Student: The target is a phage tail assembly chaperone from Pseudomonas.

Target sequence: MTVKYAVFGEDGVLKSRLVKGIHEIPEAAMEVSESLWLRMTQETDGVWRLLADGTVEKTPLPPVATEVVIEAERAWRDGQMHLTQWLVDRHRDEQESTAMTLTPSEFAELQAFRQALRSWPQMPGFPHAQTRPAPPPWLFQQVE

Starting minibinder sequence: SEEEEERLLDELRRLVKRAIREGSAALEIRAVRTAERIMELDNPRLKREARRIGSKPFRFYGNQ

Computed backbone of the complex, before any changes:
């Protein structure tokens, strides 16, 4: 595992996450543990801050205007639709051959996920990110 | 083998492209892990290419 760094802005808020040997490491970067780097990458239910005492903590999300939250969730949904389109296109193209990458069941799961994405703004949990449509397990862990 | 090493580089390209497009933490982590494996190889060309490919997506928020 490589050394990980984080850059925090003047307000203490996390700005970027860097990997030694891949990124240039600016003078302002501080070294962070592998476990902290993973948490900062994965946990978006708070704001990551460098405190005055030098510790890094996840603080509660500030209240944001409902319009901002709604637009962020719409943008996420649109991004997911865009990024999964190539799987639909590949499946369609493969129907002209005998070499199918997704099984019929997997393709049905993909289309169900995409339909859930289209409906996300009308779902009861919208715009709370914790209640986003869940992708099929194979989509993010086994994608080529 | 050389073929397996090239496959790692191709995988990194694919993961990085998708991580940027999706904003996916899982794909970002996989991309970093793939890059770390390439940086452990004894192949300077692949290391150089991994740096070029990986330097962009791990800076999603314009901190340059």
């Amino acid at each position: 595992m490589t050394v990980k760094y984080a850059v925090f802005g003047e307000d203490g808020v996390l700005k970027s996450r860097l990997v030694k040997g891949i990124h240039e490491i600016p003078e302002a970067a501080m070294e962070v543990s592998e476990s902290l780097w993973l948490r900062m990458t994965q946990e978006t239910d708070g704001v990551w801050r460098l405190l005055a005492d030098g510790t890094v903590e996840k603080t509660p999300l500030p209240p944001v205007a409902t319009e901002v939250v709604i637009e962020a969730e719409r943008a996420w949904r649109d991004g997911q639709m865009h990024l999964t389109q190539w799987l639909v296109d590949r499946h369609r193209d493969e129907q002209e051959s005998t070499a199918m990458t997704l099984t019929p069941s997997e393709f049905a799961e993909l289309q169900a996920f995409r339909q859930a994405l289209r409906s996300w703004p009308q779902m009861p949990g919208f715009p709370h990110a914790q209640t986003r449509p869940a992708p099929p397990p194979w989509l993010f862990q086994q994608v080529e | 083998s050389e073929e397996e090493e090239e496959r790692l580089l191709d995988e990194l390209r694919r993961l990085v492209k998708r991580a940027i497009r999706e904003g996916s933490a899982a794909l970002e982590i996989r991309a970093v892990r793939t890059a770390e494996r390439i940086m452990e190889l004894d192949n300077p060309r692949l290391k150089r290419e991994a740096r070029r490919i990986g330097s962009k997506p791990f800076r999603f928020y314009g901190n340059q």

Tutor: Every structure and binding effect discussed here is computed, and none is measured.

Student: How would binding shift if the binder took on A25P and S55G?

Tutor: It would probably strengthen, so this variant becomes the incumbent, the best design so far. In the binder's second helix, P25 rests against target T41 and Q42, as alanine does. Position 55, in the third helix, only grazes target I22 and H23 with either residue. The binder shifts, bringing its M39 against target I22. Proline may stiffen the start of its helix, but this pair cannot show which change helps.

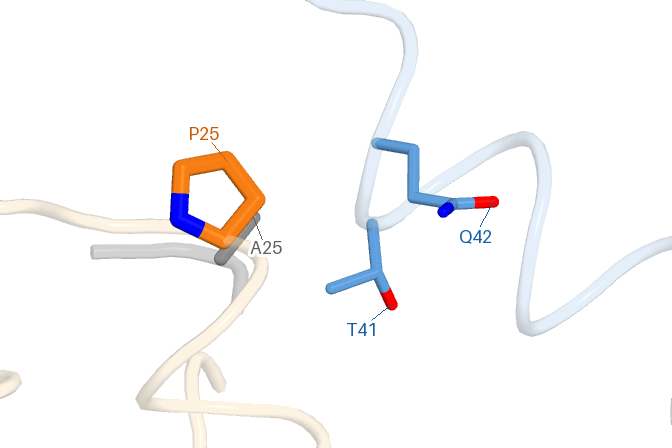
A25P beside target T41 and Q42, with the old side chain gray, the new one orange and target residues blue. In every panel, a dashed line is a polar contact in that particular model; the text follows the consensus of the predictions, so the two can differ.

Student: Is the variant with A35Q and G54A worth pursuing?

Tutor: No, it is predicted to bind far worse. Binder position 35 still lies against target I22, and 54 keeps its backbone hydrogen bond to target H23. The binder moves, and its K56 and P57 even gain contacts with target H23 and L18, respectively. The contacts alone don't explain the loss, though glutamine may be too large for alanine's place.

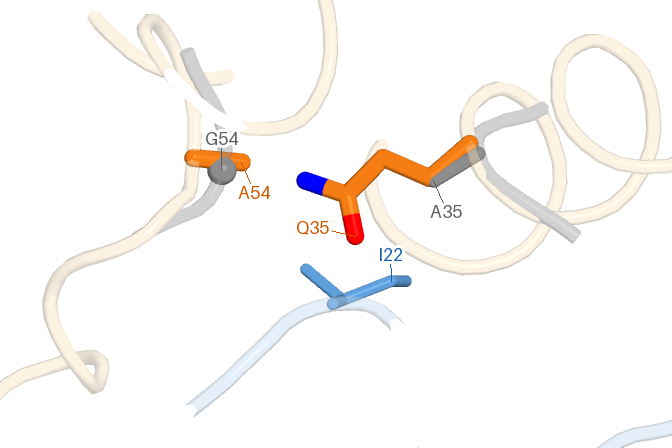
G54A and A35Q, shown with target I22.

Student: How would G55S change the interaction?

Tutor: It likely wouldn't change it much, so the incumbent keeps G55. Both residues merely brush target I22 and H23. Restoring serine leaves A25P as the only difference from the start, which points to proline as the source of the earlier gain.

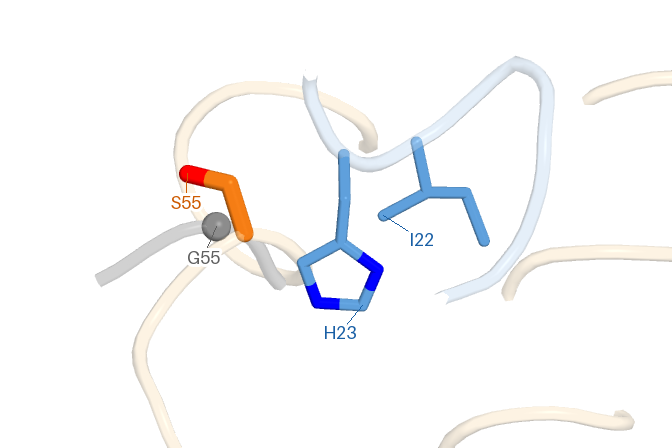
G55S near target I22 and H23.

Student: After P25Y, how well does this binder bind?

Tutor: Probably far less well, so proline stays. Tyrosine keeps the contact with target T41 but loses Q42, and the binder is displaced. A compact side chain seems to fit against this target helix better than a large aromatic ring does.

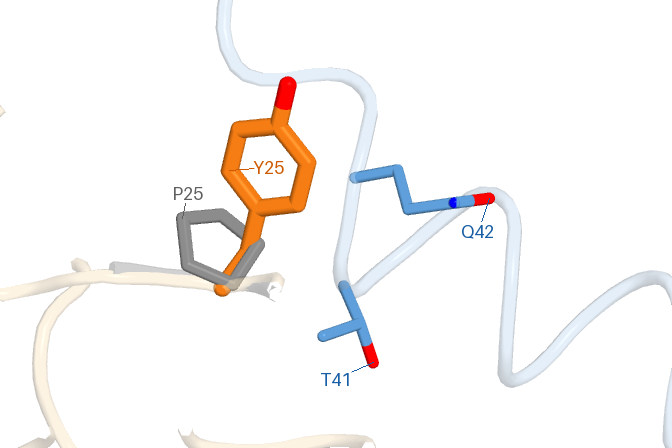
P25Y with target T41 and Q42, the old binder overlaid on the new pose.

Student: Do R51I and Y61E together tend to improve or spoil binding?

Tutor: They seem to do neither in the predictions, and neither is kept. Binder R51 lies against target G21 and I22, which the shorter isoleucine scarcely reaches. In the binder's tail, position 61 trades a faint touch on target T41 for one on K15. The binder repositions, apparently at little cost.

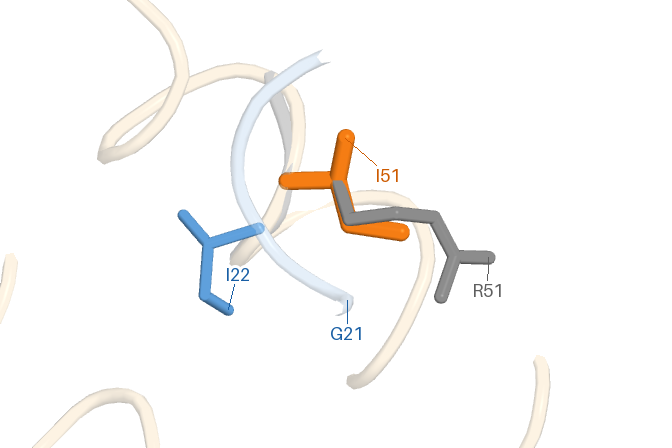
R51I with target G21 and I22, the old binder overlaid on the new pose.

Student: How would binding shift with G62A and Q64M?

Tutor: It would probably not shift, and the incumbent stands. Binder position 62 has no lasting contact either way. M64 settles against target L14 and K15, whereas glutamine only skims K15. Extra contact at the very end of a chain may be worth little, perhaps because that end is mobile.

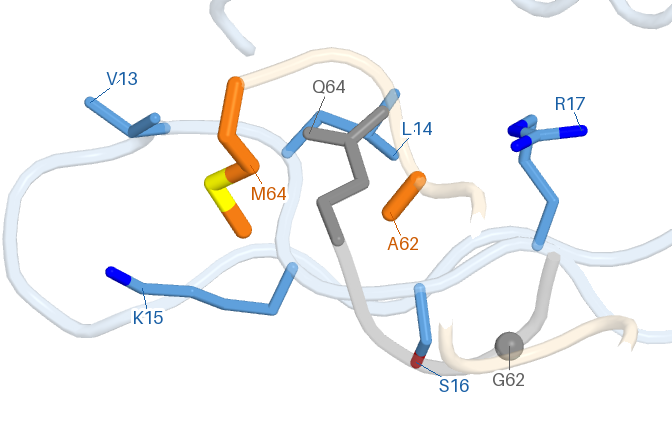
Q64M and G62A with target V13 through R17, the old binder overlaid on the new pose.

Student: Is the N63E variant worth pursuing?

Tutor: Not for binding, which is predicted to be about the same. Binder N63 lightly touches target K15 and S16, while glutamate finds no steady partner. Placing an acid near a lysine does not guarantee a salt bridge.

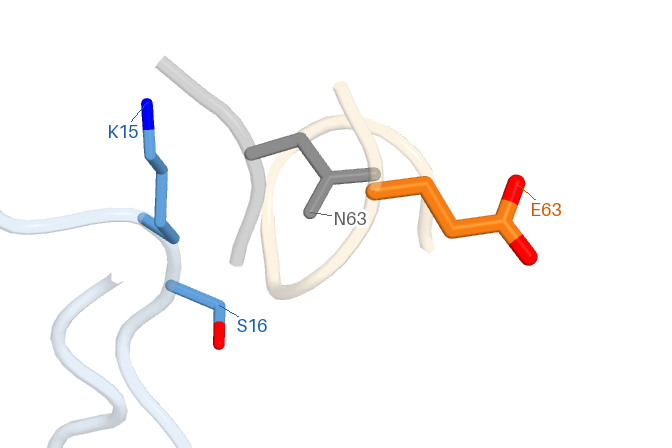
N63E near target K15 and S16.

Student: How would A35P and F60L change the interaction?

Tutor: They are expected to weaken it greatly, so both are dropped. In the incumbent, A35 sits against target I22 and F60 grazes target R17. The variant cannot be placed reliably, so its contacts are unknown. Proline in mid-helix removes a backbone hydrogen bond, which makes A35P a plausible cause, though F60L may contribute.

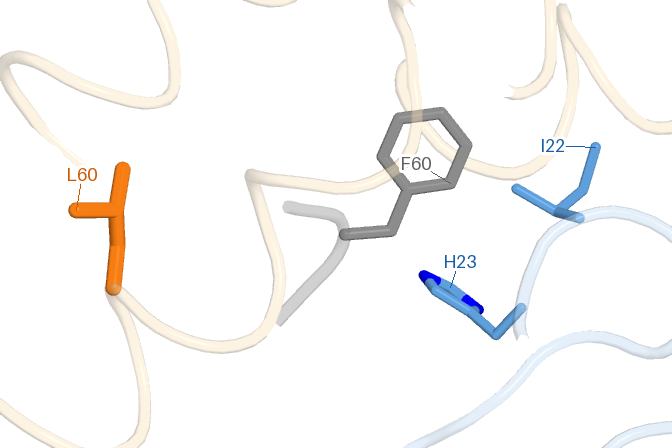
F60L with target I22 and H23, the variant overlaid on the earlier design's pose.

Student: After R33I and F60Y, how well does the binder bind?

Tutor: Probably far less well, and the incumbent stays. Binder R33 forms a salt bridge with target E34, despite lying near the like charge of target K4. Isoleucine cannot make that bridge, which may matter more than altering binder F60's slight contact with target R17. With paired changes and no trustworthy model of the complex, that remains an inference.

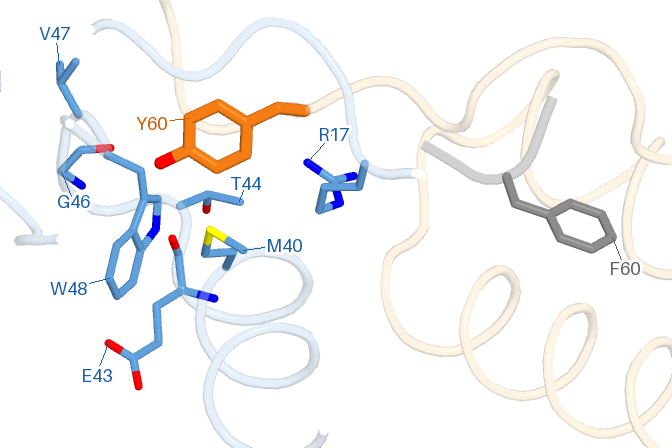
F60Y with target residues including R17, T44 and W48, the variant overlaid on the earlier design's pose.

Student: Do R33Y and A35E tend to improve or spoil binding?

Tutor: They are predicted to spoil it badly, and neither is kept. Again no dependable arrangement emerges. Tyrosine lacks the charge to pair with target E34, and glutamate puts a larger, charged group where alanine meets the hydrophobic target I22. Either could account for the loss.

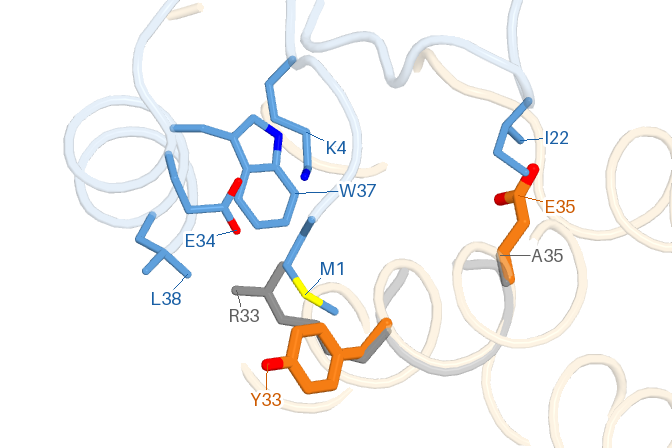
R33Y and A35E with target residues including K4, I22 and E34, the variant overlaid on the earlier design's pose.

Student: How would binding shift if the binder took on E36R and Q64M?

Tutor: It would likely weaken sharply, so the incumbent holds. Binder E36 contacts target M1, hydrogen-bonds to the side chain and backbone of target T2, and forms a salt bridge with target K4. The variant's placement is uncertain, but arginine would presumably repel K4, even though target E34 is also near. Since Q64M is tolerated alongside G62A, E36R is the likelier cause.

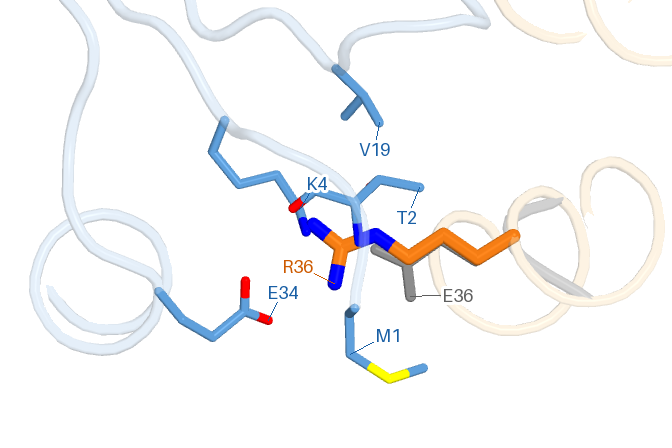
E36R with target residues including T2, K4 and E34, the variant overlaid on the earlier design's pose.

Student: Is the variant with Y61T and G62S worth pursuing?

Tutor: Not for binding; the prediction is essentially unchanged. As the binder shifts, its position 61 leaves a faint contact with target T41 to skim K15, S16 and R17, and its S62 just reaches K15. Exchanging glancing contacts seems to achieve little.

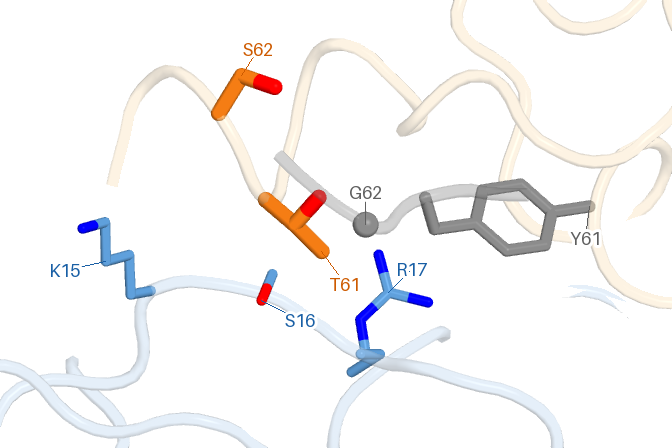
Y61T and G62S with target K15, S16 and R17, the old binder overlaid on the new pose.

Student: How would I29T and Y61F change the interaction?

Tutor: They would probably weaken it severely, and both are discarded. Binder I29 nestles among target W37, L38, T41 and Q42. The smaller, more polar threonine loses W37 and hardly reaches the others. Binder position 61 only moves its light touch from target T41 to R17, so lost hydrophobic packing at 29 is the more plausible explanation.

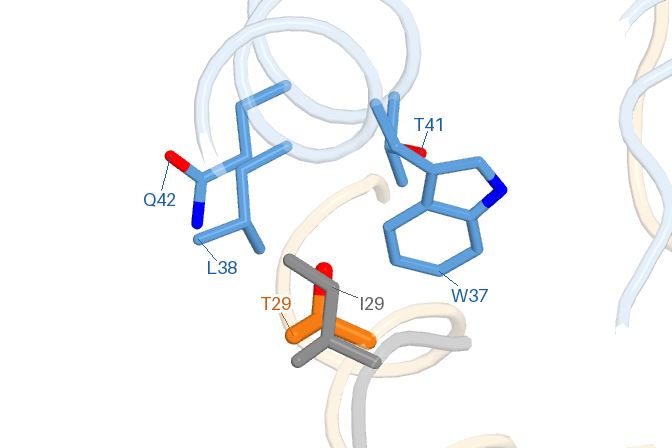
I29T with target W37, L38, T41 and Q42.

Student: After R51I alone, how well does the binder bind?

Tutor: Probably about as well as before, so the incumbent keeps R51. The binder shifts, and isoleucine holds on to target I22 while giving up G21. This suggests that arginine's charge is dispensable here, and that a nonpolar surface against I22 is enough.

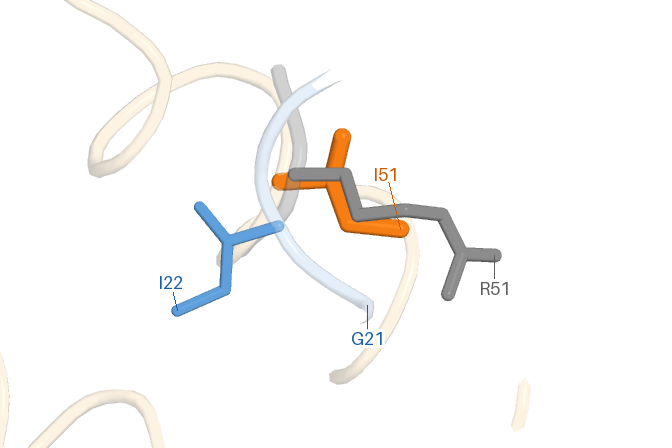
R51I beside target G21 and I22.

Student: Do P25F and G62E tend to improve or spoil binding?

Tutor: They are predicted to spoil it by a wide margin, and neither is kept. The binder moves, with F25 meeting target T41 and T44 instead of T41 and Q42. Binder E62 brushes target K15 and S16, where glycine has no stable contact. The echo of P25Y suggests that a bulky ring fits poorly at 25, though G62E is not cleared.

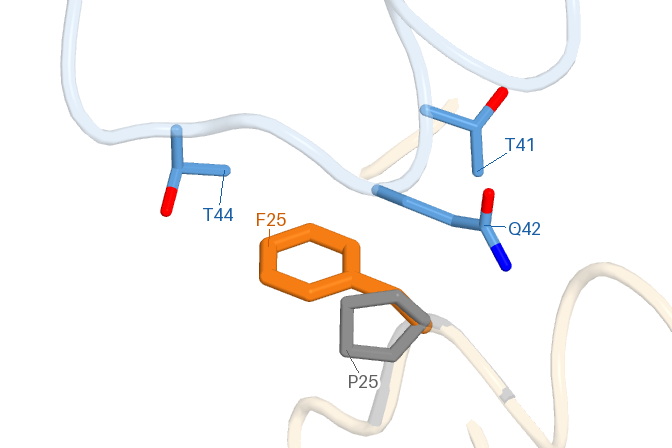
P25F with target T41, Q42 and T44, the old binder overlaid on the new pose.

Student: How would binding shift with L46I and G54M?

Tutor: It would probably strengthen, and this variant becomes the incumbent. Binder M54 retains the backbone hydrogen bond to target H23 and adds a flexible, hydrophobic side chain against target I22, which glycine cannot offer. Binder position 46 has no steady target contact with either residue. The new packing is the visible explanation, but an effect of L46I within the binder is possible too.

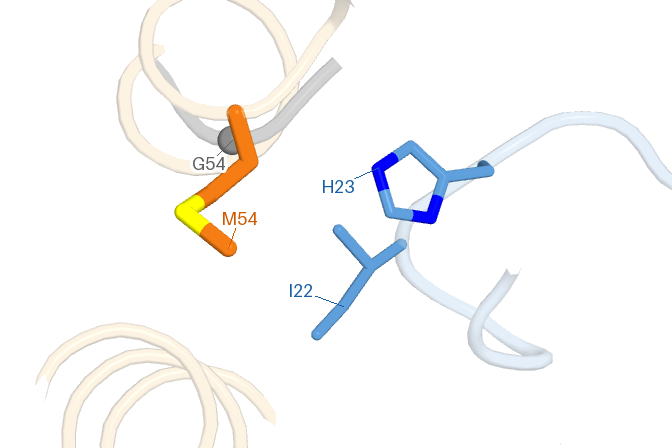
G54M beside target I22 and H23.

Student: Is G55S worth pursuing on this incumbent?

Tutor: Yes, it is predicted to bind better, and it joins the incumbent. G55 grazes target H23, while serine has no lasting target contact. The new contacts arise in the binder's tail: Y61 settles against target L14, and R59 hydrogen-bonds to the backbone of target T41, though it also nears the positive target R17. Serine, being less flexible than glycine, may help orient the tail. The same change is neutral without L46I and G54M, so its effect appears to depend on context.

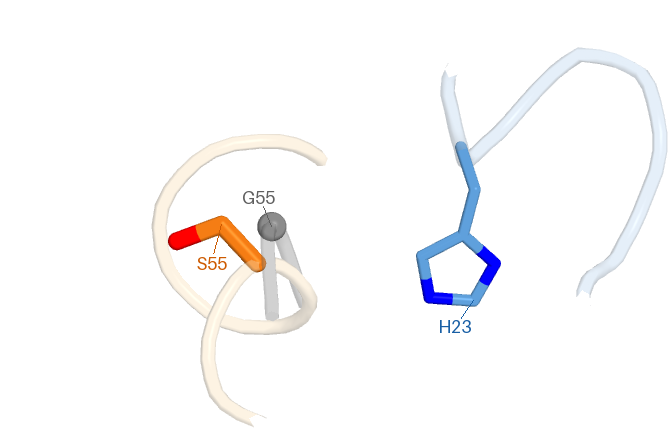
G55S near target H23.

Student: How would Y61F change the interaction?

Tutor: It likely wouldn't change its strength, so tyrosine stays. Binder Y61 lies against target L14 and K15 and hydrogen-bonds to R17. Phenylalanine, lacking the hydroxyl, rests on target T44 instead. That alternative contact may compensate, or the original ones may contribute little.

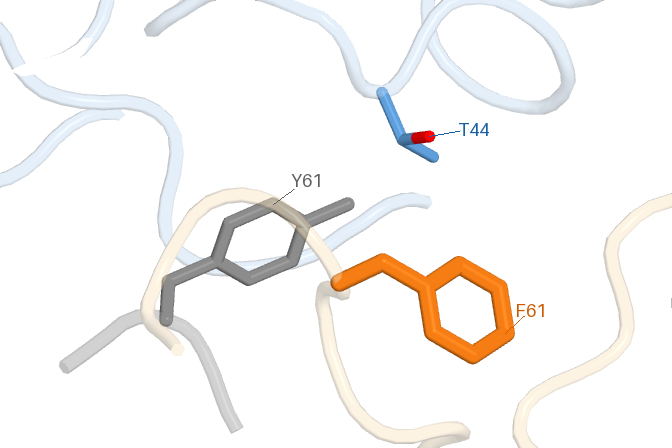
Y61F with target T44, the old binder overlaid on the new pose.

Student: After R59L and Y61F together, how well does the binder bind?

Tutor: Probably less well, so the incumbent stands. Binder L59 loses the hydrogen bond to the backbone of target T41, and neither it nor F61 keeps a steady hold on the target. Because Y61F alone is neutral, the loss points to R59L, at least alongside F61. Arginine may tether the tail well enough to outweigh repulsion from target R17.

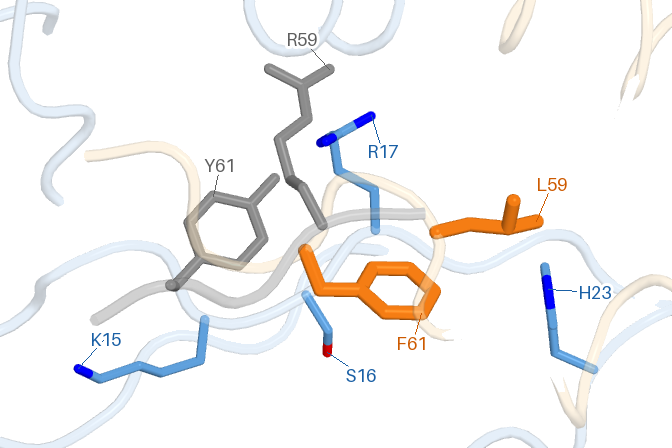
Y61F and R59L with target K15, S16, R17 and H23, the old binder overlaid on the new pose.

Student: Which design is best overall?

Tutor: The one carrying A25P, L46I and G54M, with position 55 back at its original serine. It is predicted to bind far better than the start, and its interface is modelled with confidence.

Final sequence: SEEEEERLLDELRRLVKRAIREGSPALEIRAVRTAERIMELDNPRIKREARRIMSKPFRFYGNQ

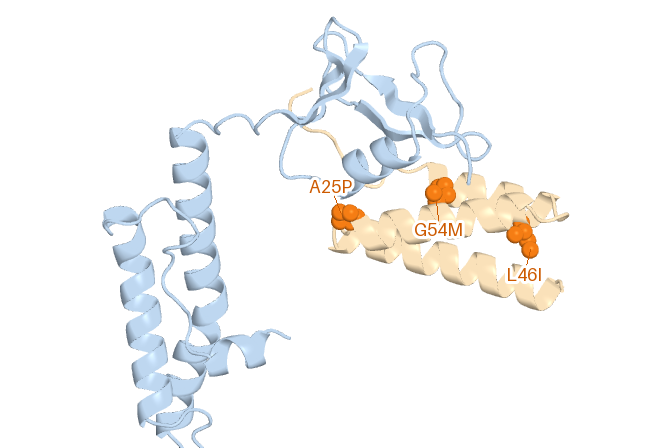
The whole final complex, with the target pale blue, the binder pale orange and side chains that differ from the start as orange spheres.

Student: What does this target want from a binder?

Tutor: The predictions favor an interface carried by the binder's second helix. That means compact proline at 25 against target T41 and Q42, hydrophobic isoleucine at 29 against target W37 and L38, and small alanine at 35 against target I22. They also favor matched charges, with binder R33 facing target E34 and binder E36 engaging target K4 and T2. The evidence for 29, 33, 35 and 36 comes from paired changes. Binder E28, V32 and M39 meet target R17, W37 and I22, respectively, but no variant tests them.

Beyond that helix, the predictions favor methionine at 54 against target I22, in company with binder I46 and S55, and arginine at 59 reaching the target's backbone. Binder positions 51 and 61 through 64 accept several substitutions with little effect. The changes to avoid, as far as the predictions show, are aromatic rings at 25, a small polar residue at 29, loss of the positive charge at 33, larger residues or proline at 35, and charge reversal at 36.